Mutations in a minibinder designed against a Pseudomonas viridiflava tetratricopeptide repeat protein

The target is a tetratricopeptide repeat protein from Pseudomonas viridiflava, or possibly one domain of it.

Target sequence: AQWFSKAAEQGHAKAQRQLAILYYKGNGVGANDQQAFIWASKAGAQGDAEALTLLGTLNFRGKGTPANPQNAVKLLTQAANAGDGLAFEMLGAANLHGTGIPKDVPTALRWYT

Starting minibinder sequence: SRRRLRRLARRFRRRVRRFVELIDVDEEEDLRDEVDESNAEFDEIVDDALSNDNGEDDEEYWRRVFRRLLRIRVRLFGRLVRALMR

Predicted complex (target, then binder):
């Protein structure tokens, strides 16, 4: 935890992402949604794809920020465009089931093919 | 198609692992079981397809394999997204 904190404070996006995950899960530190949100936001601002996925997750669940499914979808789209394949899968599922966005089966099938 | 299948399998396992880390599957009744069952079903289809060296590998065979895997992916990730948004 303290190794990630030093690198994260120095601006390293991967360290910021890892620190956000630690706070989100409470792994090795006390769980803290606000800290998870802060560090995920910093890493996401630098374009870290996995951090954008986490930030979208925080927006879906209202962790460290009020729940905002529409903003969450926007963040997942950014993560997918930055190369995070999990965000692609999550968007496909959300489109297929109309979760957070209107159901769109043709669009969902394109994500899966 | 063996290469595509191996790539899909690696991608699926990694994505499920990461998604499970984002939600507490133990907090949802039956979700952990559903994840485990879906992983097992997926792996069984993949292992069976990869062990099929003896000539049942035409285009229609692979289409069926990938369609079966797609159904599992859609079902599982749909369930996981619904859990995420509770």

All structures, and all judgments of whether a mutation strengthens, weakens or maintains binding, are computed rather than measured.

The first candidate carries Met85Gln in helix 3 of the binder, and computed binding stays about level. The methionine lies against the target's Phe60 and Thr99, whereas the more polar glutamine keeps only Thr99. Binder Leu84 also loses contact with target Thr57, along with its backbone hydrogen bond to target Arg61. These losses appear to cost little, and the starting design remains the running best.

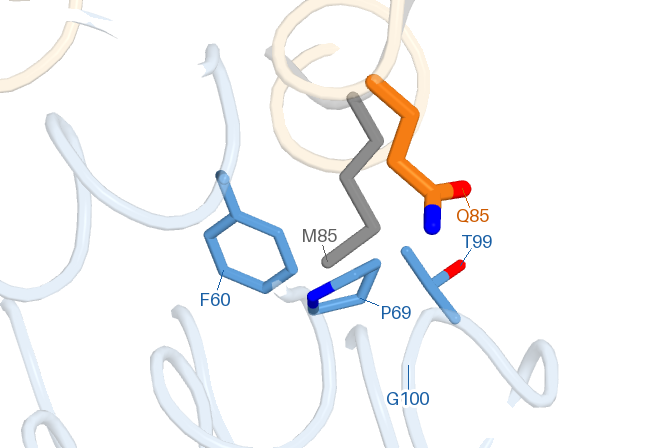
Met85Gln near target Phe60 and Thr99, with the old side chain in gray, the new one in orange and target residues in blue. Here and below, any dashes link polar atoms that lie close in one sampled model; the description keeps to bonds found in a majority of the models.

Phe77Ile, also in helix 3, is predicted to destabilize the complex. The phenylalanine rests against target Glu89, which the shorter, branched isoleucine only grazes. The binder gains contacts with target Met90 and Ala94, but its Val81 leaves target Thr99 and its Leu84 no longer lies against target Arg61. A broad ring probably covers this part of the target better, and Phe77 is retained.

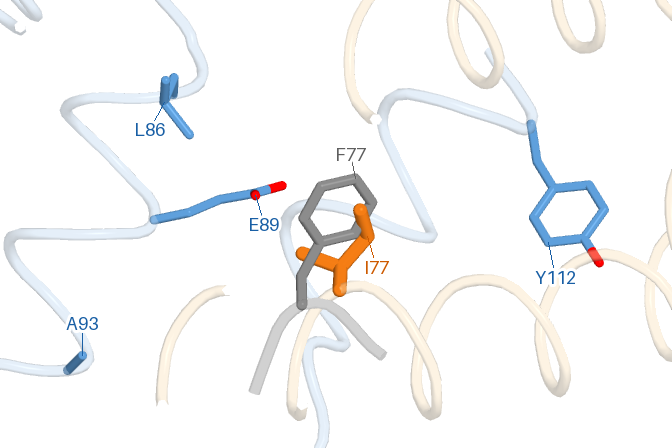
Phe77Ile with target Leu86, Glu89, Ala93 and Tyr112.

Asp24Asn removes a negative charge from a binder loop and leaves predicted binding essentially unchanged. Both side chains make only marginal contact with target Arg61, so the charge probably contributes little. Elsewhere, a backbone hydrogen bond to that arginine appears at binder Ile23 while the one from binder Leu84 disappears. The mutation is not carried forward.

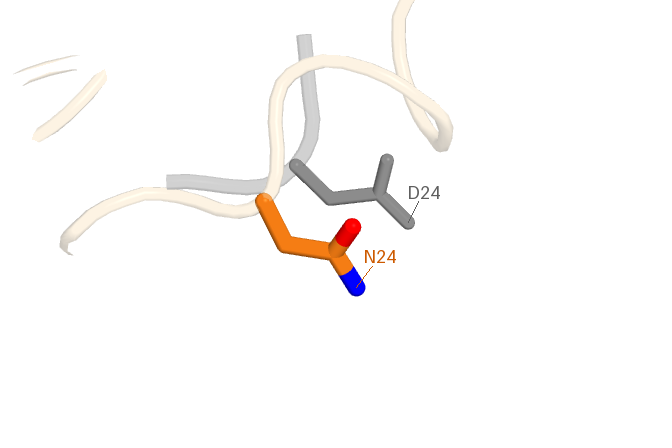
Asp24Asn, with no target residue close enough to be drawn.

With Arg15Asn in helix 1, computed binding goes up. The arginine stretches across target Gly85, Leu86 and Glu89, hydrogen bonding to the Gly85 backbone and forming a salt bridge with Glu89. Asparagine gives up these interactions except for the contact with Leu86, and adds a hydrogen bond to that residue's backbone. A short amide may fit this spot with less loss of freedom than a long, flexible side chain. This candidate becomes the running best.

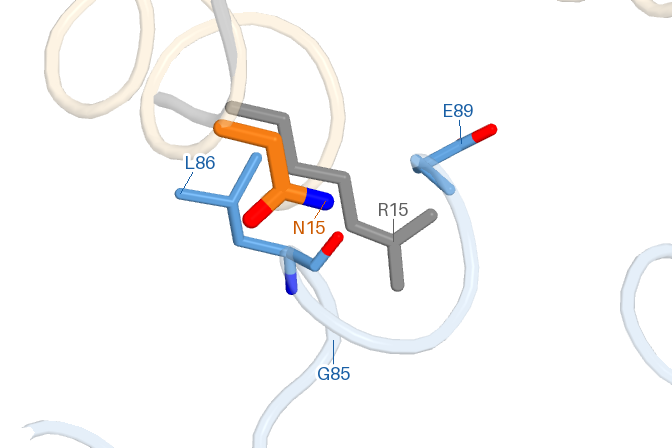
Arg15Asn with target Gly85, Leu86 and Glu89.

The loop mutation Ile23Val has no clear effect on predicted binding. Isoleucine only brushes target Arg61, and the smaller valine makes no persistent contact with the target. The deleted carbon evidently supplies little to the interface, and the running best keeps Ile23.

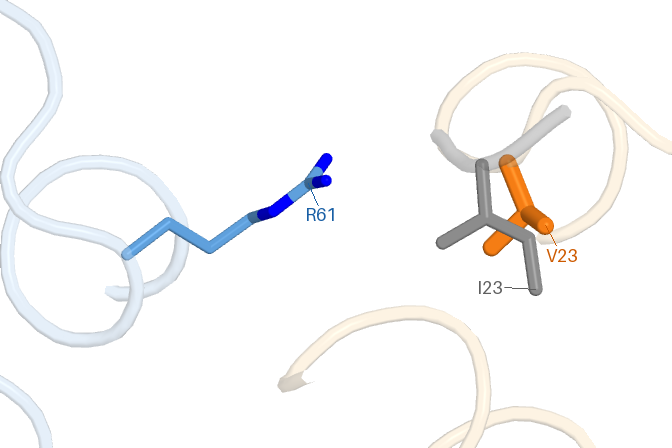
Ile23Val beside target Arg61.

Met85Thr is predicted to stabilize the complex. Threonine preserves the contact with target Phe60 and releases target Thr99, the opposite of what glutamine does. Binder Leu22 now meets target Thr57, binder Val81 meets target Met90, and binder Arg73 hydrogen bonds to the backbone of target Tyr112. In exchange, binder Val74 leaves target Leu96, and binder Leu84 loses its backbone hydrogen bond to target Arg61. A compact residue that still reaches Phe60 may let the helices settle more favorably. The running best now carries Asn15 and Thr85.

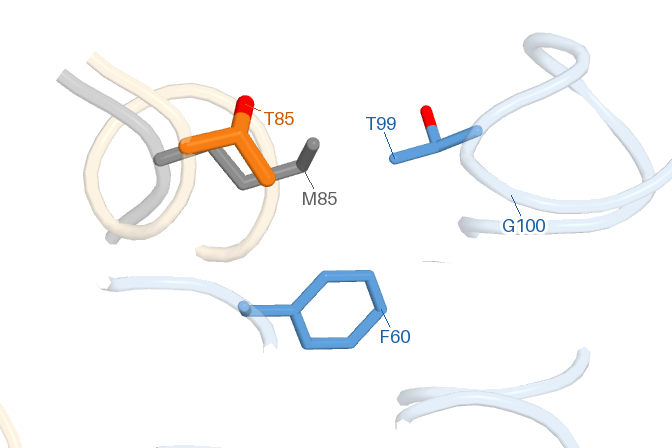
Met85Thr with target Phe60, Thr99 and Gly100.

Asn15Arg restores the original residue, and this candidate is less likely to bind, by the model. Arginine regains its contacts with target Gly85 and Glu89, including the salt bridge, but the hydrogen bond to the target's Leu86 backbone is gone. Binder Arg18 also loses a salt bridge with target Glu50, and binder Leu22 separates from target Thr57. The comparison thus favors asparagine with either methionine or threonine at position 85, and Asn15 stays.

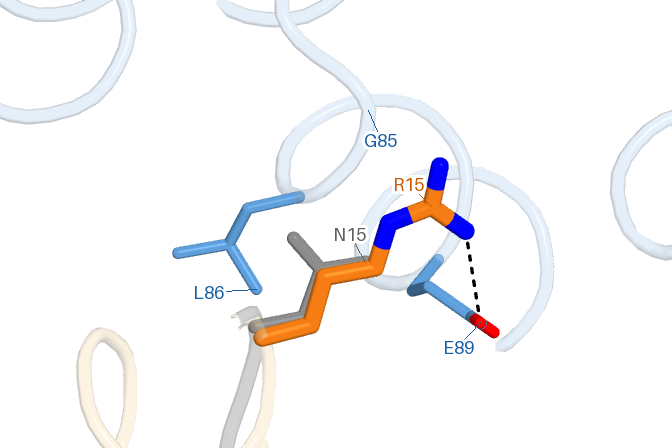
Asn15Arg with target Gly85, Leu86 and Glu89.

Computed binding goes down with Leu84Thr, near the end of helix 3. In this comparison leucine contacts target Thr57 and Arg61, while threonine contacts both of these and Phe60 as well, so the contacts do not explain the decline. One possibility is that the smaller, more polar side chain fills the site less well. The running best is unchanged.

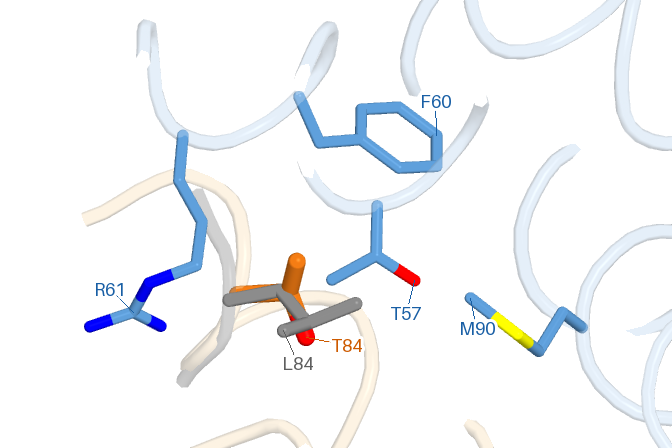
Leu84Thr with target Thr57, Phe60, Arg61 and Met90.

Phe77Leu is predicted to impair binding severely. Leucine still lies against target Glu89 and also reaches target Tyr112, but the surrounding interactions shift. Binder Arg73 loses its salt bridge with Glu89, binder Asn15 trades its hydrogen bond to the target's Leu86 backbone for one to Glu89, and binder Val81 leaves target Met90. Since isoleucine also fares poorly, hydrophobicity alone seems insufficient here, and the flat ring may hold its neighbors in register. Phe77 is kept.

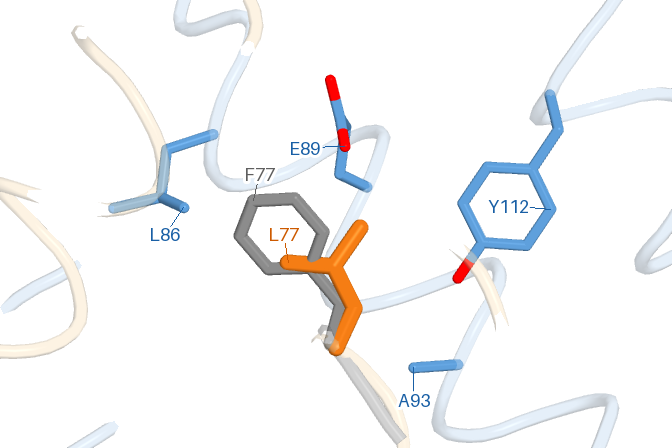
Phe77Leu with target Leu86, Glu89, Ala93 and Tyr112.

The candidate bearing Arg73Ile in helix 3 is far less likely to bind, by the model. Arginine forms a salt bridge with target Glu89 and a hydrogen bond to the backbone of target Tyr112. Isoleucine can make neither and scarcely reaches Glu89. The binder picks up contacts with target Ala108, Tyr112 and Thr113, but its Asn15 loses the hydrogen bond to target Leu86, its Leu22 leaves target Thr57, and its Val74 leaves Tyr112. The long, charged side chain appears to anchor the arrangement, and it is retained.

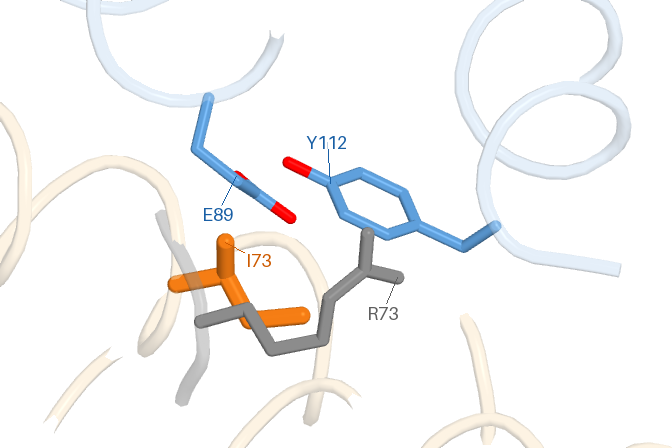
Arg73Ile with target Glu89 and Tyr112.

Leu70Ser, about one helical turn away, is predicted to destabilize the complex. Leucine sits against target Tyr112, whereas the small, polar serine has no lasting contact with the target. The loss of a well-fitted nonpolar surface next to the tyrosine is the likely cause. The running best keeps Leu70.

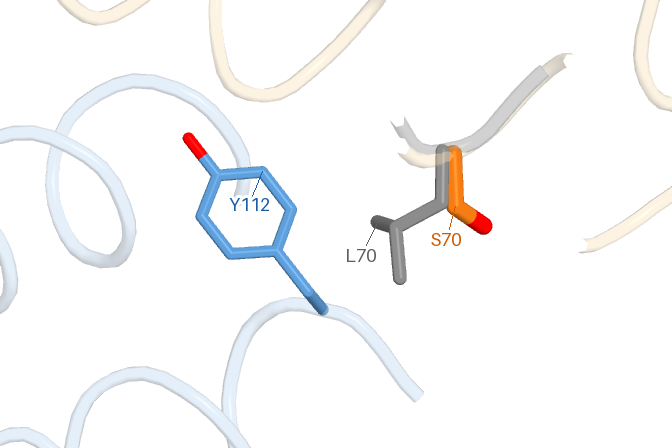
Leu70Ser beside target Tyr112.

Leu8Gln in helix 1 is predicted to improve binding. Neither residue makes a sustained contact with the target, so the interface contacts offer no explanation. Glutamine is polar and well suited to helices, and it may benefit the binder's own fold or surface, although this is conjecture. Gln8 joins Asn15 and Thr85 in the running best.

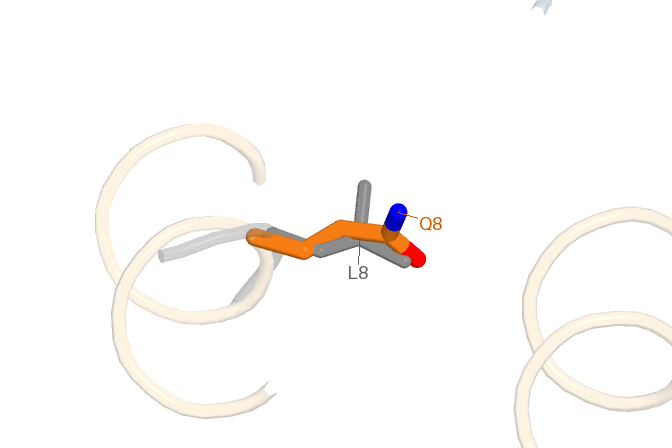
Leu8Gln, with no target residue near enough to appear.

For Val74Ile in helix 3, computed binding holds roughly steady. Both of these branched, nonpolar residues lie against target Tyr112, and the extra carbon finds no new partner. The site seems to accept either size, and the running best keeps valine.

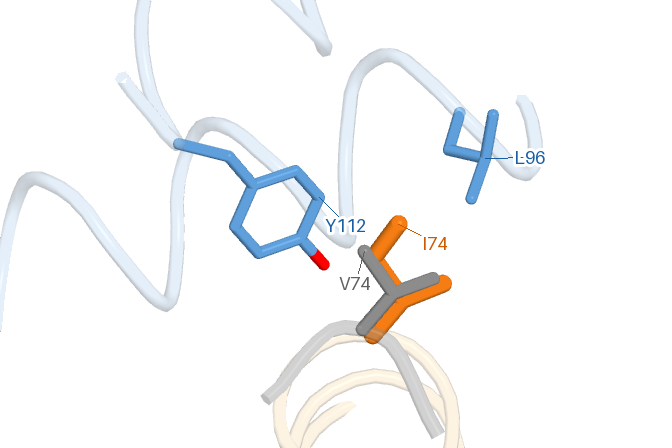
Val74Ile with target Leu96 and Tyr112.

The loop mutation Asp53Pro is about as likely to bind as the running best, by the model. Neither residue engages the target consistently. A hydrogen bond appears between the backbone of binder Glu21 and target Lys25, but neither this nor the stiffer proline brings an evident benefit. The mutation is not adopted.

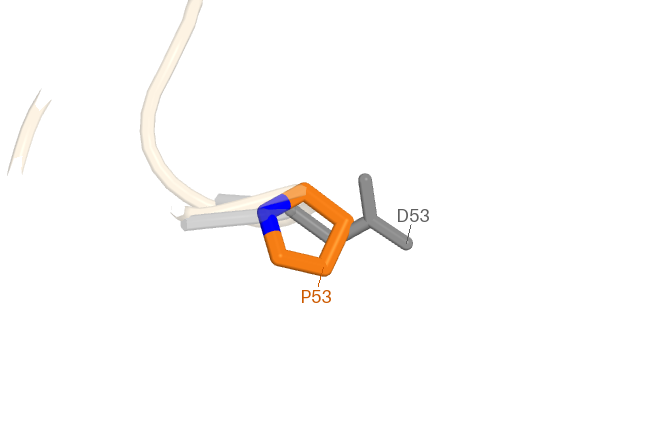
Asp53Pro, with no target residue within drawing range.

Leu22Phe in helix 1 is predicted to be neutral for the complex. Both residues touch target Thr57 and use their backbone to hydrogen bond with target Tyr24 and Arg61. The ring additionally reaches target Leu54 and Leu86. There is apparently room for it, but the wider nonpolar contact yields no net gain, and the shared backbone bonds may matter more. Leu22 remains in the running best.

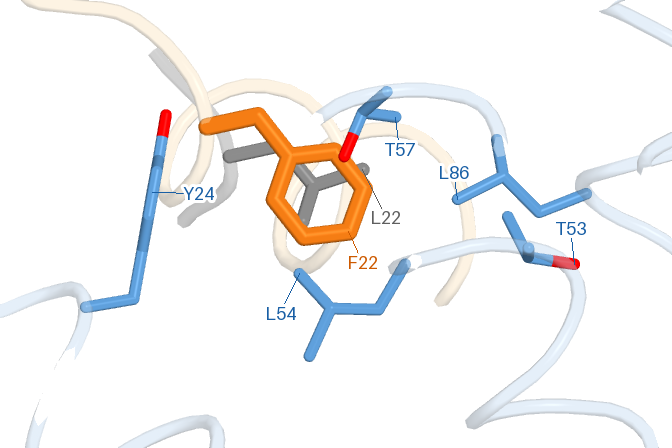
Leu22Phe with target Tyr24, Thr53, Leu54, Thr57 and Leu86.

With Leu70Phe, computed binding goes down sharply. Phenylalanine contacts target Tyr112 as leucine does, but binder Arg73 loses its hydrogen bond to that tyrosine's backbone. Farther along helix 3, new contacts with target Ala94 and Thr99 and a hydrogen bond to target Arg61 fail to compensate. The bulkier ring may displace the helix. Together with the serine result, this suggests a site suited to a medium-sized aliphatic residue, and Leu70 stays.

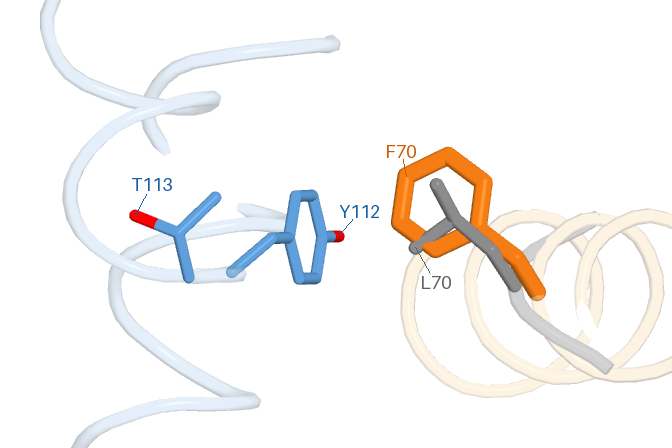
Leu70Phe with target Tyr112 and Thr113.

Leu84Trp is predicted to destabilize the complex markedly. Leucine here lies against target Thr57, Phe60 and Arg61. Tryptophan rests on Thr57 and Phe60, extends to target Leu76 and Met90, and hydrogen bonds to Thr57 and, through its backbone, to Arg61. However, binder Leu22 loses both its Thr57 contact and its backbone hydrogen bond to Arg61, and binder Arg73 loses its hydrogen bond to target Tyr112. The large indole probably gains its contacts by crowding out others. With threonine also disfavored, leucine appears to be the best fit of those tried and is retained.

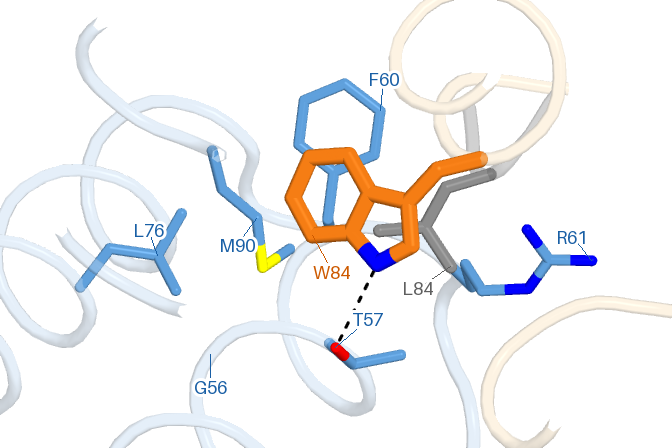
Leu84Trp with target Thr57, Phe60, Arg61, Leu76 and Met90.

The best design overall combines Leu8Gln, Arg15Asn and Met85Thr. Its interface is modelled with confidence, and it is predicted to bind far better than the starting design.

Final minibinder sequence: SRRRLRRQARRFRRNVRRFVELIDVDEEEDLRDEVDESNAEFDEIVDDALSNDNGEDDEEYWRRVFRRLLRIRVRLFGRLVRALTR

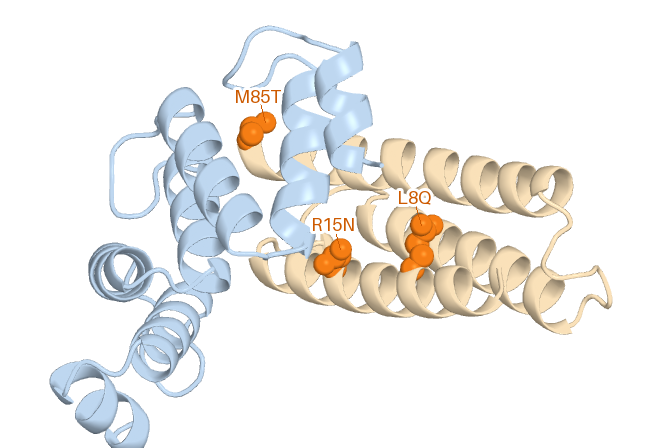
The final complex, with the target in pale blue, the binder in pale orange and the side chains that differ from the start as orange spheres.

For this target, the predictions favor an interface carried by binder helices 1 and 3. In helix 1, they prefer a short amide at position 15, bonded to the backbone of target Leu86. Position 22 accepts leucine or phenylalanine, with its backbone bonded to target Tyr24 and Arg61. Binder Arg14 and Arg18 pair with target Glu50, Arg18 also pairs with target Asp84, and binder Phe19 covers target Leu86 and Met90, although these positions are untested. Away from the interface, glutamine is preferred to leucine at position 8.

In helix 3, the predictions favor leucine at 70 and valine or isoleucine at 74 against target Tyr112, arginine at 73 linking target Glu89 to the Tyr112 backbone, and phenylalanine at 77 against Glu89. Binder Val81, also untested, contacts target Met90 and Ala93. Leucine at 84 suits the patch formed by target Thr57, Phe60 and Arg61, with a compact threonine at 85 beside Phe60. The predictions argue against arginine at 15, an aliphatic replacement for Arg73 or Phe77, and either small polar or bulky aromatic residues at 70 and 84. Added contacts alone do not reliably raise predicted binding, particularly when they displace the hydrogen bonds and salt bridges of neighboring residues.